Designing a minibinder against an HxlR family regulator

The target is a DNA-binding transcriptional regulator of the HxlR family, from Mucilaginibacter. The site is a largely helical surface with a hydrophobic middle, bordered by loops and positively charged side chains.

Target sequence: MKIIGNRTASCNQNDLALQDTIYIISSKWKLRIIKSICVGNIRFTEIEKSLTGITKRTLSKELKELEINQLVTRNAYPDQPSKAEYKLASYAKTMIPMINEMVRWGIEHRQMIIKRQKTA

Starting binder, 74 residues: MDYTDAELEAMAFALAFQLAFQPEEDVFREFVQAGGEYDQVDAYLRENASDPEFERLFREYFRVRGELKRRRRQ

Co-folded model of the target and the binder:
């Protein structure tokens, strides 16, 4: 029983790990928010301005989720919460190989599609 | 190669993400926030940076951003 449960739990752990990854990378806003912070937008209003079409409520929710996932840190003085500063957490660098590979694969995949269209 | 605007944006993101974790990341952040452009990059790096990998990523980022900016002026 325990051995069978462990194999089932291991399969479920792999599915959950993939789902956790998909939750981050398929978000409409999460990677775009990370990009905005990468280029030095550290205040809420700066990030909001950089992201056409995002609402304040959506940005607040997304930043909190990024913080919970340890991808972003929030620093605020208790008496000045509107001056909170957002930075990438050091853990977020572990995403770099994944992001690089996604970009590489996406470009090569599109070039394959274009090549097929030219030869048709 | 003729990259699309979306591909250039993705390349720029990947480069900015790598730059954000370089020891000299503040050099990058300050140049972007000051509105720095591609034609200023060589002079700026000469005065503010020393790590060859950082400089390579920095130059490539602004090459990509410069092409995007050129396209959007049309």
């Amino acid at each position: 029983m325990k051995i069978i449960g462990n194999r089932t739990a291991s399969c479920n752990q792999n599915d959950l790990a993939l789902q956790d990854t998909i939750y981050i990378i398929s978000s409409k806003w999460k990677l775009r928010i990370i990009k905005s912070i990468c280029v030095g937008n550290i205040r809420f209003t700066e990030i909001e301005k950089s992201l056409t079409g995002i609402t304040k409520r959506t940005l607040s929710k997304e930043l909190k989720e990024l913080e919970i996932n340890q991808l972003v840190t929030r620093n605020a003085y208790p008496d000045q919460p509107s001056k909170a500063e957002y930075k990438l957490a050091s853990y977020a660098k572990t995403m770099i190989p994944m992001i690089n590979e996604m970009v590489r694969w996406g470009i090569e995949h599109r070039q394959m599609i274009i090549k097929r269209q030219k030869t048709a | 190669m003729d990259y699309t605007d979306a591909e250039l944006e993705a390349m720029a993101f990947a480069l900015a993400f790598q730059l954000a974790f370089q020891p000299e990341e503040d050099v990058f952040r300050e140049f972007v926030q000051a509105g720095g452009e591609y034609d200023q990059v060589d002079a700026y790096l000469r005065e503010n940076a020393s790590d060859p990998e950082f400089e390579r990523l920095f130059r490539e980022y602004f090459r990509v951003r410069g092409e995007l900016k050129r396209r959007r002026r049309q």

All structures and outcomes described here come from computation, and none has been measured. Each mutant is made from the baseline, the best design so far, and replaces it only if it is predicted to do better. Changes are always in the binder.

1. Q: Binder Phe17, in helix 1, reaches a broad patch of the target: Ile34, Cys38, Leu88, Ala92, Met95, Ile96 and Ile99. What does F17I do? A: It gives a predicted gain and becomes the baseline. Ile17 touches only target Cys38, Ile96 and Ile99, while binder Gln33 adds a hydrogen bond to target Asn41. The binder may settle a little differently, but the narrower reach at position 17 does not itself explain the gain.

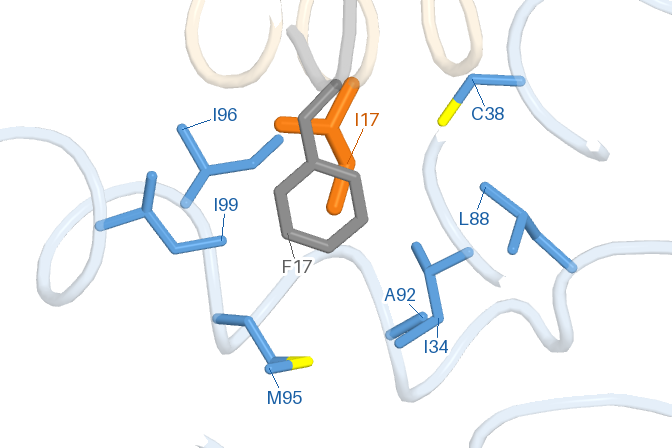
F17I near target Cys38, Ile96 and Ile99, with the old side chain gray, the new one orange and target residues blue. These views use one predicted model apiece and draw its polar contacts as dashes; the text goes by what most predictions agree on, which may be fewer bonds.

2. Q: Binder Ala20, a turn further along, rests against target Cys38. How does A20R fare? A: The predicted effect is strongly negative. Arg20 still meets Cys38, but other contacts shift, and binder Met11, Phe13 and Ile17 lose target Ile107, Lys35 and Ile99, respectively. A long, charged side chain probably cannot fit here without displacing the helix.

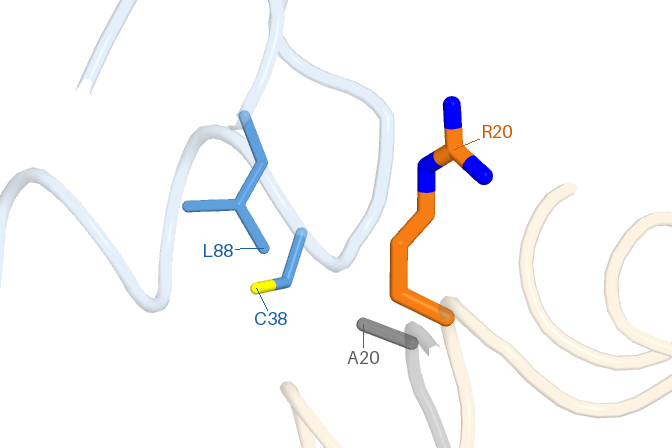
A20R beside target Cys38 and Leu88.

3. Q: Binder Ile17 touches target Cys38, Ile96 and Ile99. Arg29, in binder helix 2, hydrogen-bonds to the backbone of target Cys38 and lies against Val39 and Gly40. What follows from I17L+R29Q? A: A predicted gain, and both changes are carried forward. Leu17 adds target Met95, and Gln29 keeps the contacts arginine had. Leucine's shape may suit this hydrophobic patch better, although neither change can be credited alone.

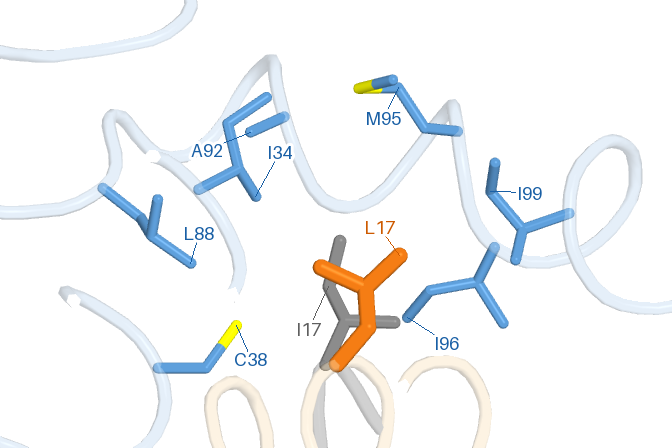
I17L among target Cys38, Met95, Ile96 and Ile99.

4. Q: What if A20E puts an acid where the methyl group of binder Ala20 meets target Cys38? A: The result is a large predicted loss. Glu20 reaches target Leu88 as well as Cys38, but binder Phe28 and Gln29 come away from target Val39. Since either charge fares badly, the position probably needs something small and nonpolar.

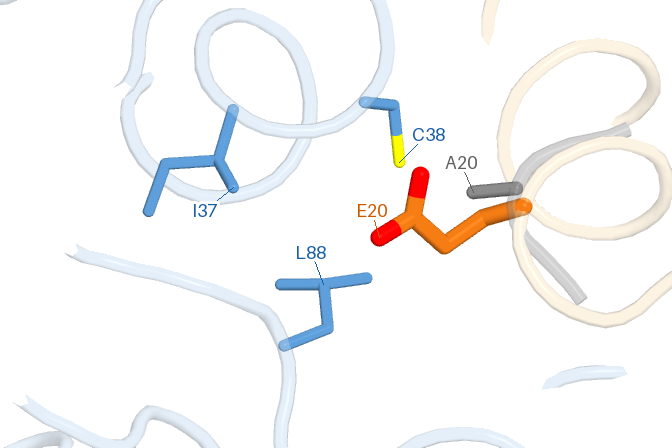
A20E with target Ile37, Cys38 and Leu88.

5. Q: Binder Phe21, in helix 1, covers target Leu88, Ala89, Ser90, Ala92, Lys93 and Ile96. Where does F21Q lead? A: To a large predicted loss. Gln21 hydrogen-bonds to the backbone of Ala89, but otherwise keeps only Lys93 and Ile96. The new bond apparently cannot repay the loss of the ring's broad nonpolar surface.

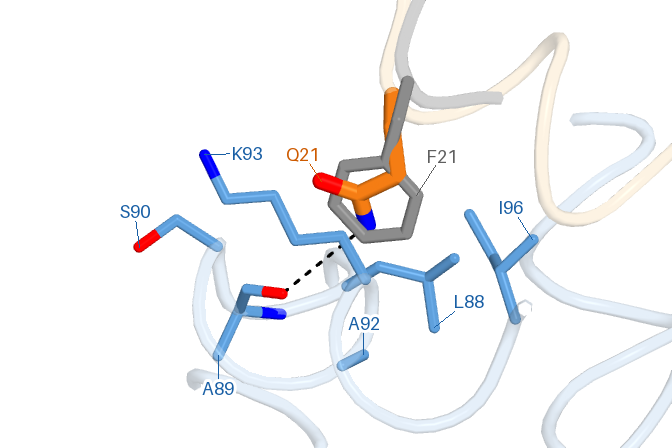
F21Q against target Leu88, Ala89, Lys93 and Ile96.

6. Q: Binder Arg65, in helix 4, has no stable partner on the target, though in the starting design it lies near target Lys35. Does R65E matter? A: Yes, the predicted effect is positive, and Glu65 joins the baseline. It forms a salt bridge with Lys35, which gives up its bridge to binder Glu9. Binder Leu17 and Phe21 lose target Ile99 and Ala89, respectively. Replacing a like charge with an opposite one near the lysine likely outweighs those losses.

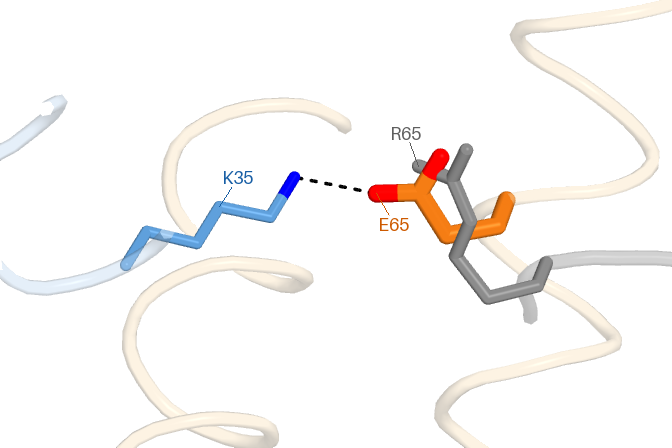
R65E and target Lys35.

7. Q: In helix 1, binder Phe13 sits against target Leu31, Ile34, Lys35 and Ile99, while binder Ala16 just grazes target Lys35, Cys38 and Val39. What comes of F13P+A16Q? A: This mutant suffers a large predicted loss and cannot be placed reliably on the target, so its contacts are unknown. Proline lacks the backbone hydrogen a helix relies on and is a plausible cause, but the larger Gln16 may contribute.

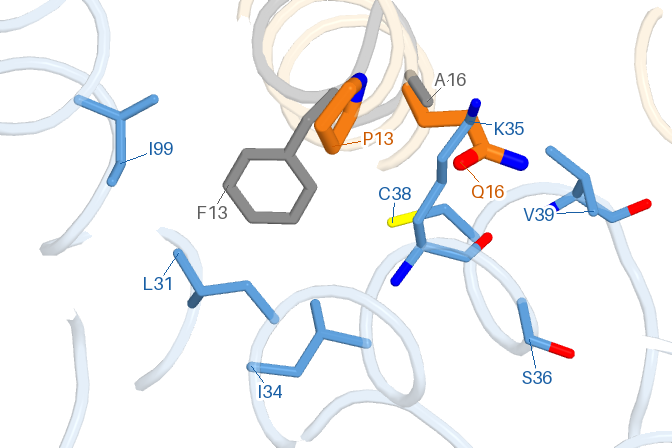
F13P+A16Q laid onto the earlier design's pose, near target Leu31, Ile34, Lys35 and Cys38.

8. Q: Binder Phe21 now contacts target Leu88, Ala92 and Lys93, and binder Val32, in helix 2, contacts target Val39. How does F21H+V32A compare? A: It shows a predicted loss. His21 keeps Leu88 and Lys93 but not Ala92, and Ala32 still reaches Val39. The smaller, more polar ring may cover this patch less well, though the two changes are not separated.

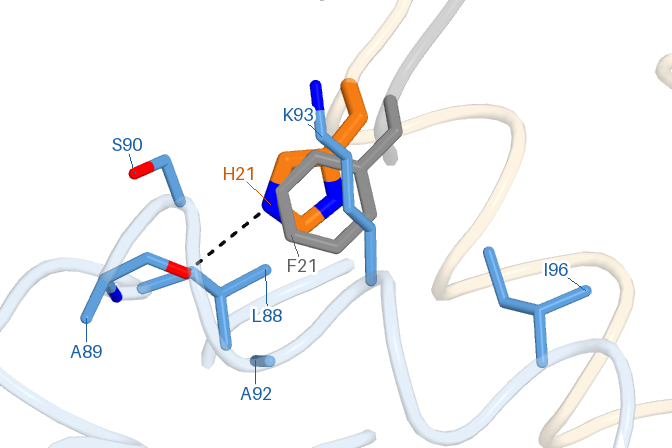
F21H beside target Leu88, Ala92 and Lys93.

9. Q: F13Y adds a hydroxyl to the binder ring that meets target Leu31, Ile34, Lys35 and Ile99. What is the effect? A: It is predicted to be negative. Tyr13 keeps Leu31 and Lys35 but trades Ile34 and Ile99 for target Arg32, and binder Gln18 loses its hydrogen bond to target Asn100. The hydroxyl probably steers the ring out of the hydrophobic patch toward more polar surroundings.

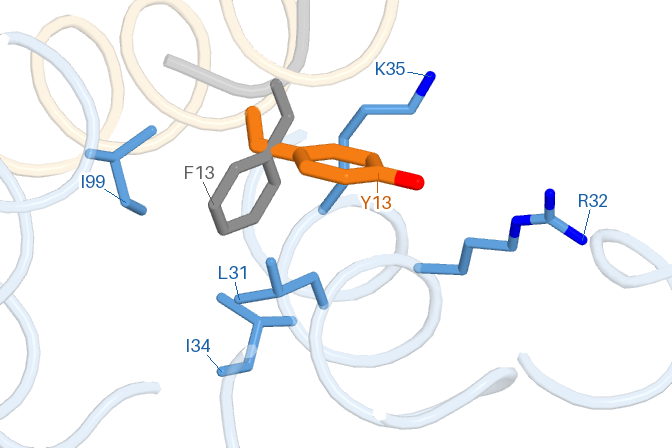
F13Y with target Leu31, Arg32, Ile34, Lys35 and Ile99.

10. Q: Binder Thr4, in the opening loop, touches target Arg110. Binder Gln29 bonds to the backbone of target Cys38 and touches Val39 and Gly40. What about T4K+Q29N? A: The predicted loss is large. Lys4 brings a positive charge close to Arg110, and the shorter Asn29 stays against Val39 and Gly40 without the hydrogen bond. Repulsion and the missing bond could each contribute.

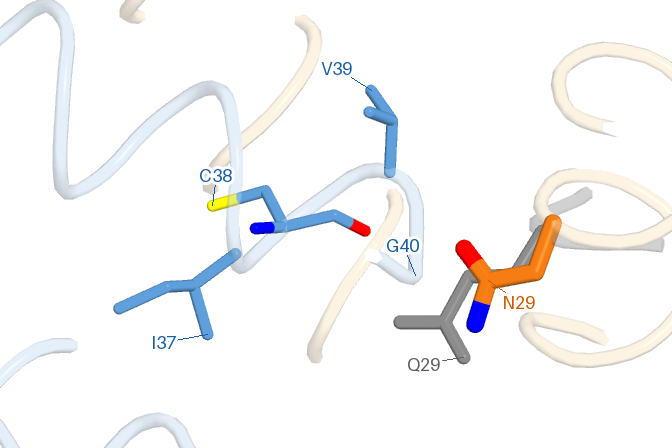
Q29N near target Cys38, Val39 and Gly40.

11. Q: With Glu65 in the baseline, and binder Phe21 against target Leu88, Ala92 and Lys93, what does F21Q do? A: It again brings a predicted loss, though a less severe one than in mutant 5. Gln21 holds only Lys93. Binder Leu17 picks up target Leu88 and drops Met95, a shift that seems unable to make up for the ring.

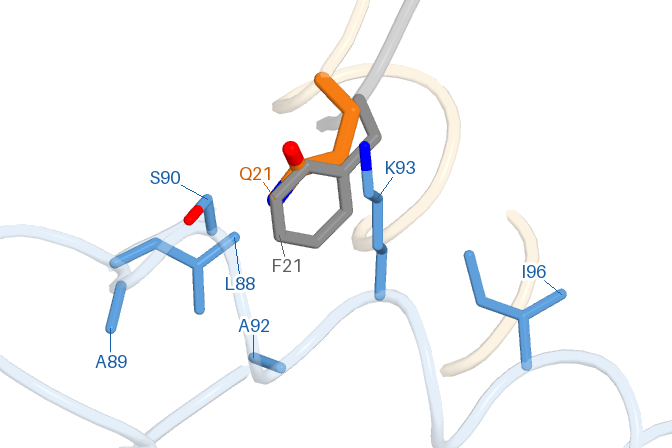
F21Q with target Leu88, Ala92 and Lys93.

12. Q: Binder Glu7, in helix 1, touches target Ile107 and forms a salt bridge with Arg110. Binder Tyr61, in helix 4, leans on target Lys35. How does E7I+Y61F turn out? A: The predicted effect is negative. Ile7 meets target Gly106 and Ile107 but cannot make the bridge, while Phe61 leaves Lys35 and only brushes target Val39. Either lost interaction might be responsible.

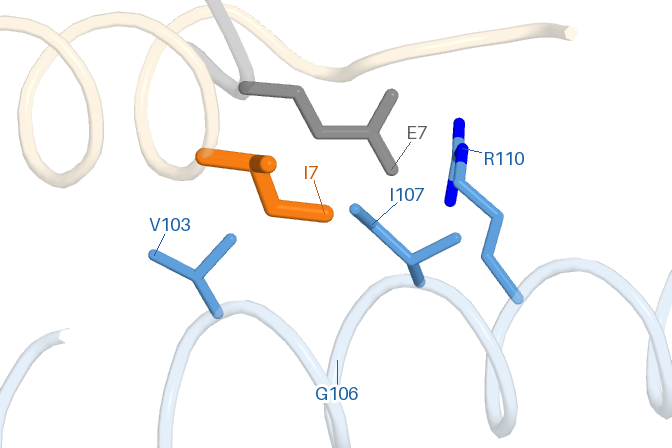
E7I near target Gly106, Ile107 and Arg110.

13. Q: Binder Met11, in helix 1, lies against target Ile107. What happens with M11E? A: A predicted loss follows. Glu11 makes only glancing contact with target Val103, and the hydrogen bond from binder Gln18 to target Asn100 disappears. A carboxylate is probably a poor match for this nonpolar stretch, which offers no opposite charge within its reach.

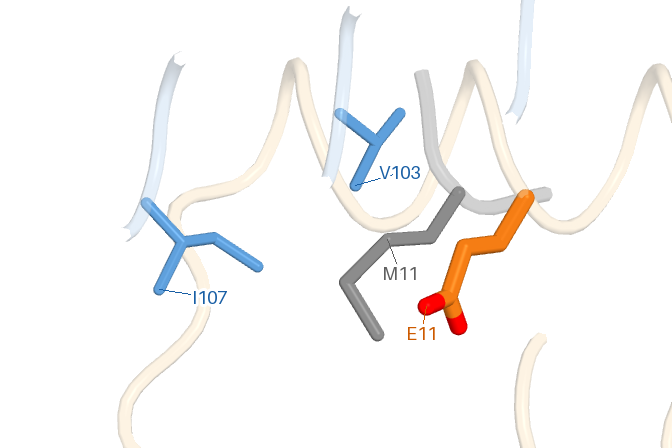
M11E beside target Val103 and Ile107.

14. Q: Binder Gln18, in helix 1, touches target Ile96 and hydrogen-bonds to Asn100, while binder Tyr61 contacts target Lys35. What does Q18H+Y61W bring? A: A strongly negative predicted effect. His18 preserves both interactions, Trp61 moves from Lys35 to target Val39, and binder Glu9 regains its bridge to Lys35. The bulky tryptophan may fit poorly, but the contacts do not explain so large a loss.

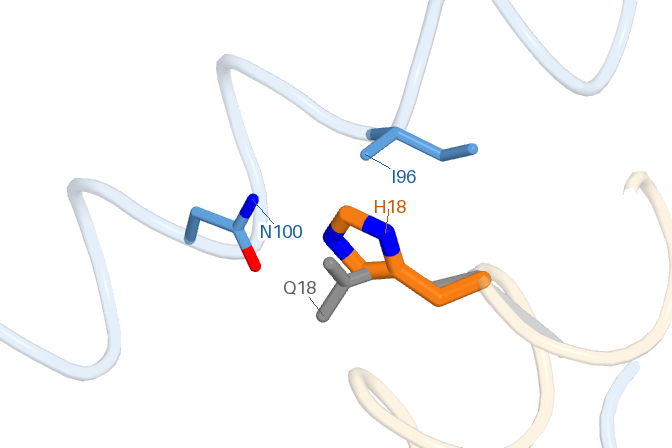
Q18H with target Ile96 and Asn100.

15. Q: Binder Glu7 pairs with target Arg110 and touches Ile107, and binder Ala20 sits on target Cys38. Which way does E7L+A20V go? A: Toward a predicted loss. Leu7 touches target Val103 and Ile107 with no salt bridge, and Val20 still meets only Cys38. The missing charge pair, crowding at position 20, or both may account for it.

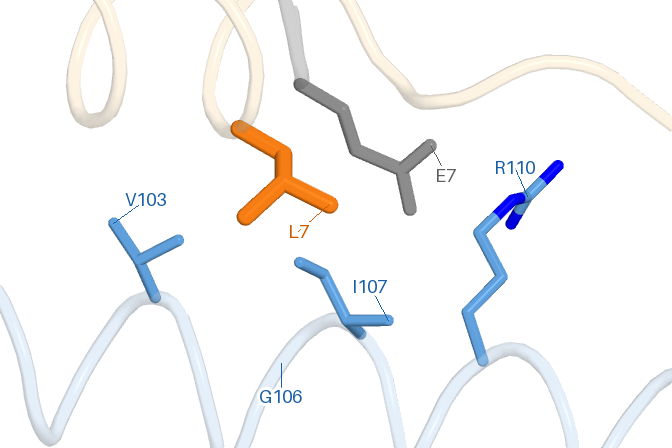
E7L near target Val103, Ile107 and Arg110.

16. Q: Binder Leu17 contacts target Cys38, Met95 and Ile96, and binder Glu65 pairs with target Lys35. How does L17Y+E65D do? A: Its predicted effect is negative. Tyr17 adds target Ile34, Ala92 and Ile99, with a hydrogen bond to the Ala92 backbone, but Asp65 has no lasting contact. Aspartate may be too short to reach Lys35, and burying tyrosine could carry a cost of its own.

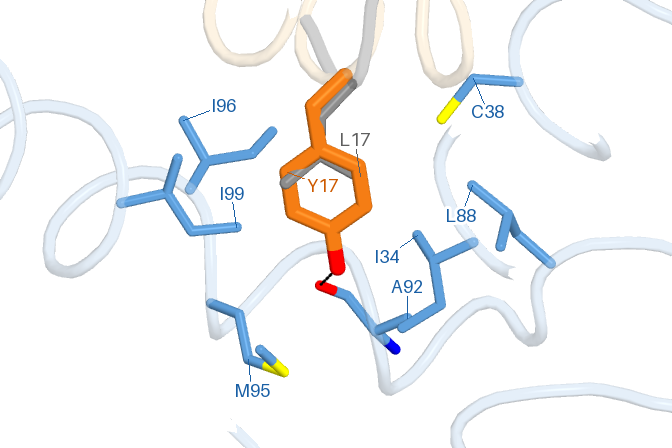
L17Y among target Ile34, Cys38, Ala92, Met95 and Ile99.

17. Q: Suppose E65Y alone replaces the binder glutamate that pairs with target Lys35. What then? A: There is a predicted loss. Tyr65 finds no stable partner, and Lys35 pairs with binder Glu9 instead. This suggests that the bridge from position 65 is worth more than the one from position 9.

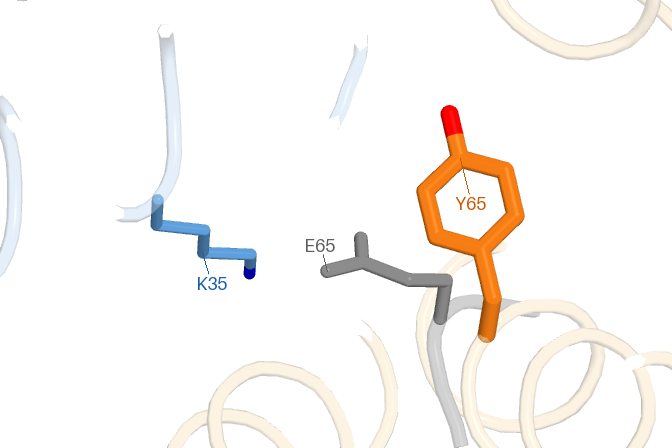
E65Y and target Lys35.

18. Q: F13M puts a flexible chain in place of the binder ring that contacts target Leu31, Ile34, Lys35 and Ile99. What is the result? A: The predicted effect is about neutral, and the baseline stays. Met13 keeps all those partners except Ile99. Taken with F13Y, this suggests that nonpolar contact reaching Ile34 matters more than an aromatic ring.

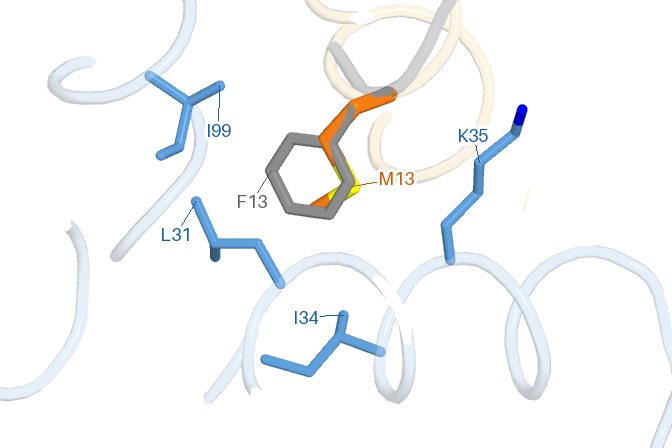
F13M with target Leu31, Ile34, Lys35 and Ile99.

19. Q: Binder Leu17 touches target Cys38, Met95 and Ile96, and binder Val32 touches target Val39. Where does L17F+V32A land? A: It is predicted to be roughly level with the baseline, which is kept. Phe17 adds target Ile34, Leu88, Ala92 and Ile99, while Ala32 scarcely reaches Val39. The changes may offset each other or both matter little, so phenylalanine is not ruled out at position 17.

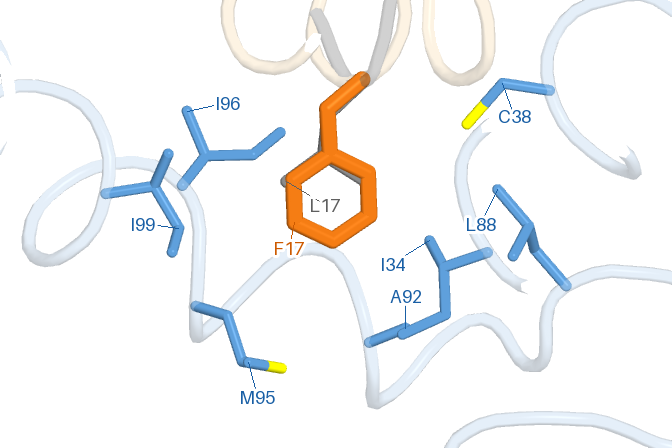
L17F among target Ile34, Cys38, Leu88, Met95 and Ile96.

The best design overall is mutant 6. It differs from the start by F17L+R29Q+R65E, a large predicted gain, and its interface is modelled with confidence.

Final binder: MDYTDAELEAMAFALALQLAFQPEEDVFQEFVQAGGEYDQVDAYLRENASDPEFERLFREYFRVEGELKRRRRQ

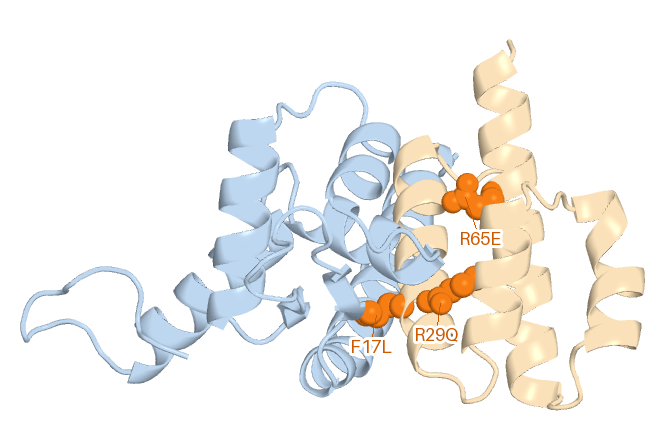
The whole final complex, with the target pale blue, the binder pale orange and side chains that differ from the start as orange spheres.

So what does this target want from a binder? The predictions favor a nonpolar face on helix 1. That means methionine at 11 against target Ile107, phenylalanine or methionine at 13 against target Leu31 and Ile34, a small alanine at 20 over target Cys38, and phenylalanine at 21 across target Leu88, Ala92 and Lys93. Position 17, facing target Cys38, Met95 and Ile96, suits leucine and accepts other hydrophobic shapes, though wider contact there does not ensure a predicted gain.

Around that core, the predictions favor polar groups that meet a partner, most clearly glutamate at 65 opposite target Lys35. The best design also pairs binder Glu7 with target Arg110, binder Gln18 with target Asn100 and binder Gln29 with the backbone of target Cys38, and rests binder Tyr61 on target Lys35. Support for these is less direct, since each is changed only alongside another residue.

The predictions disfavor long, charged side chains at 20, an acid at 11, tyrosine at 13 or 65, and glutamine at 21. The paired changes also suggest avoiding proline within helix 1 and positive charge beside target Arg110.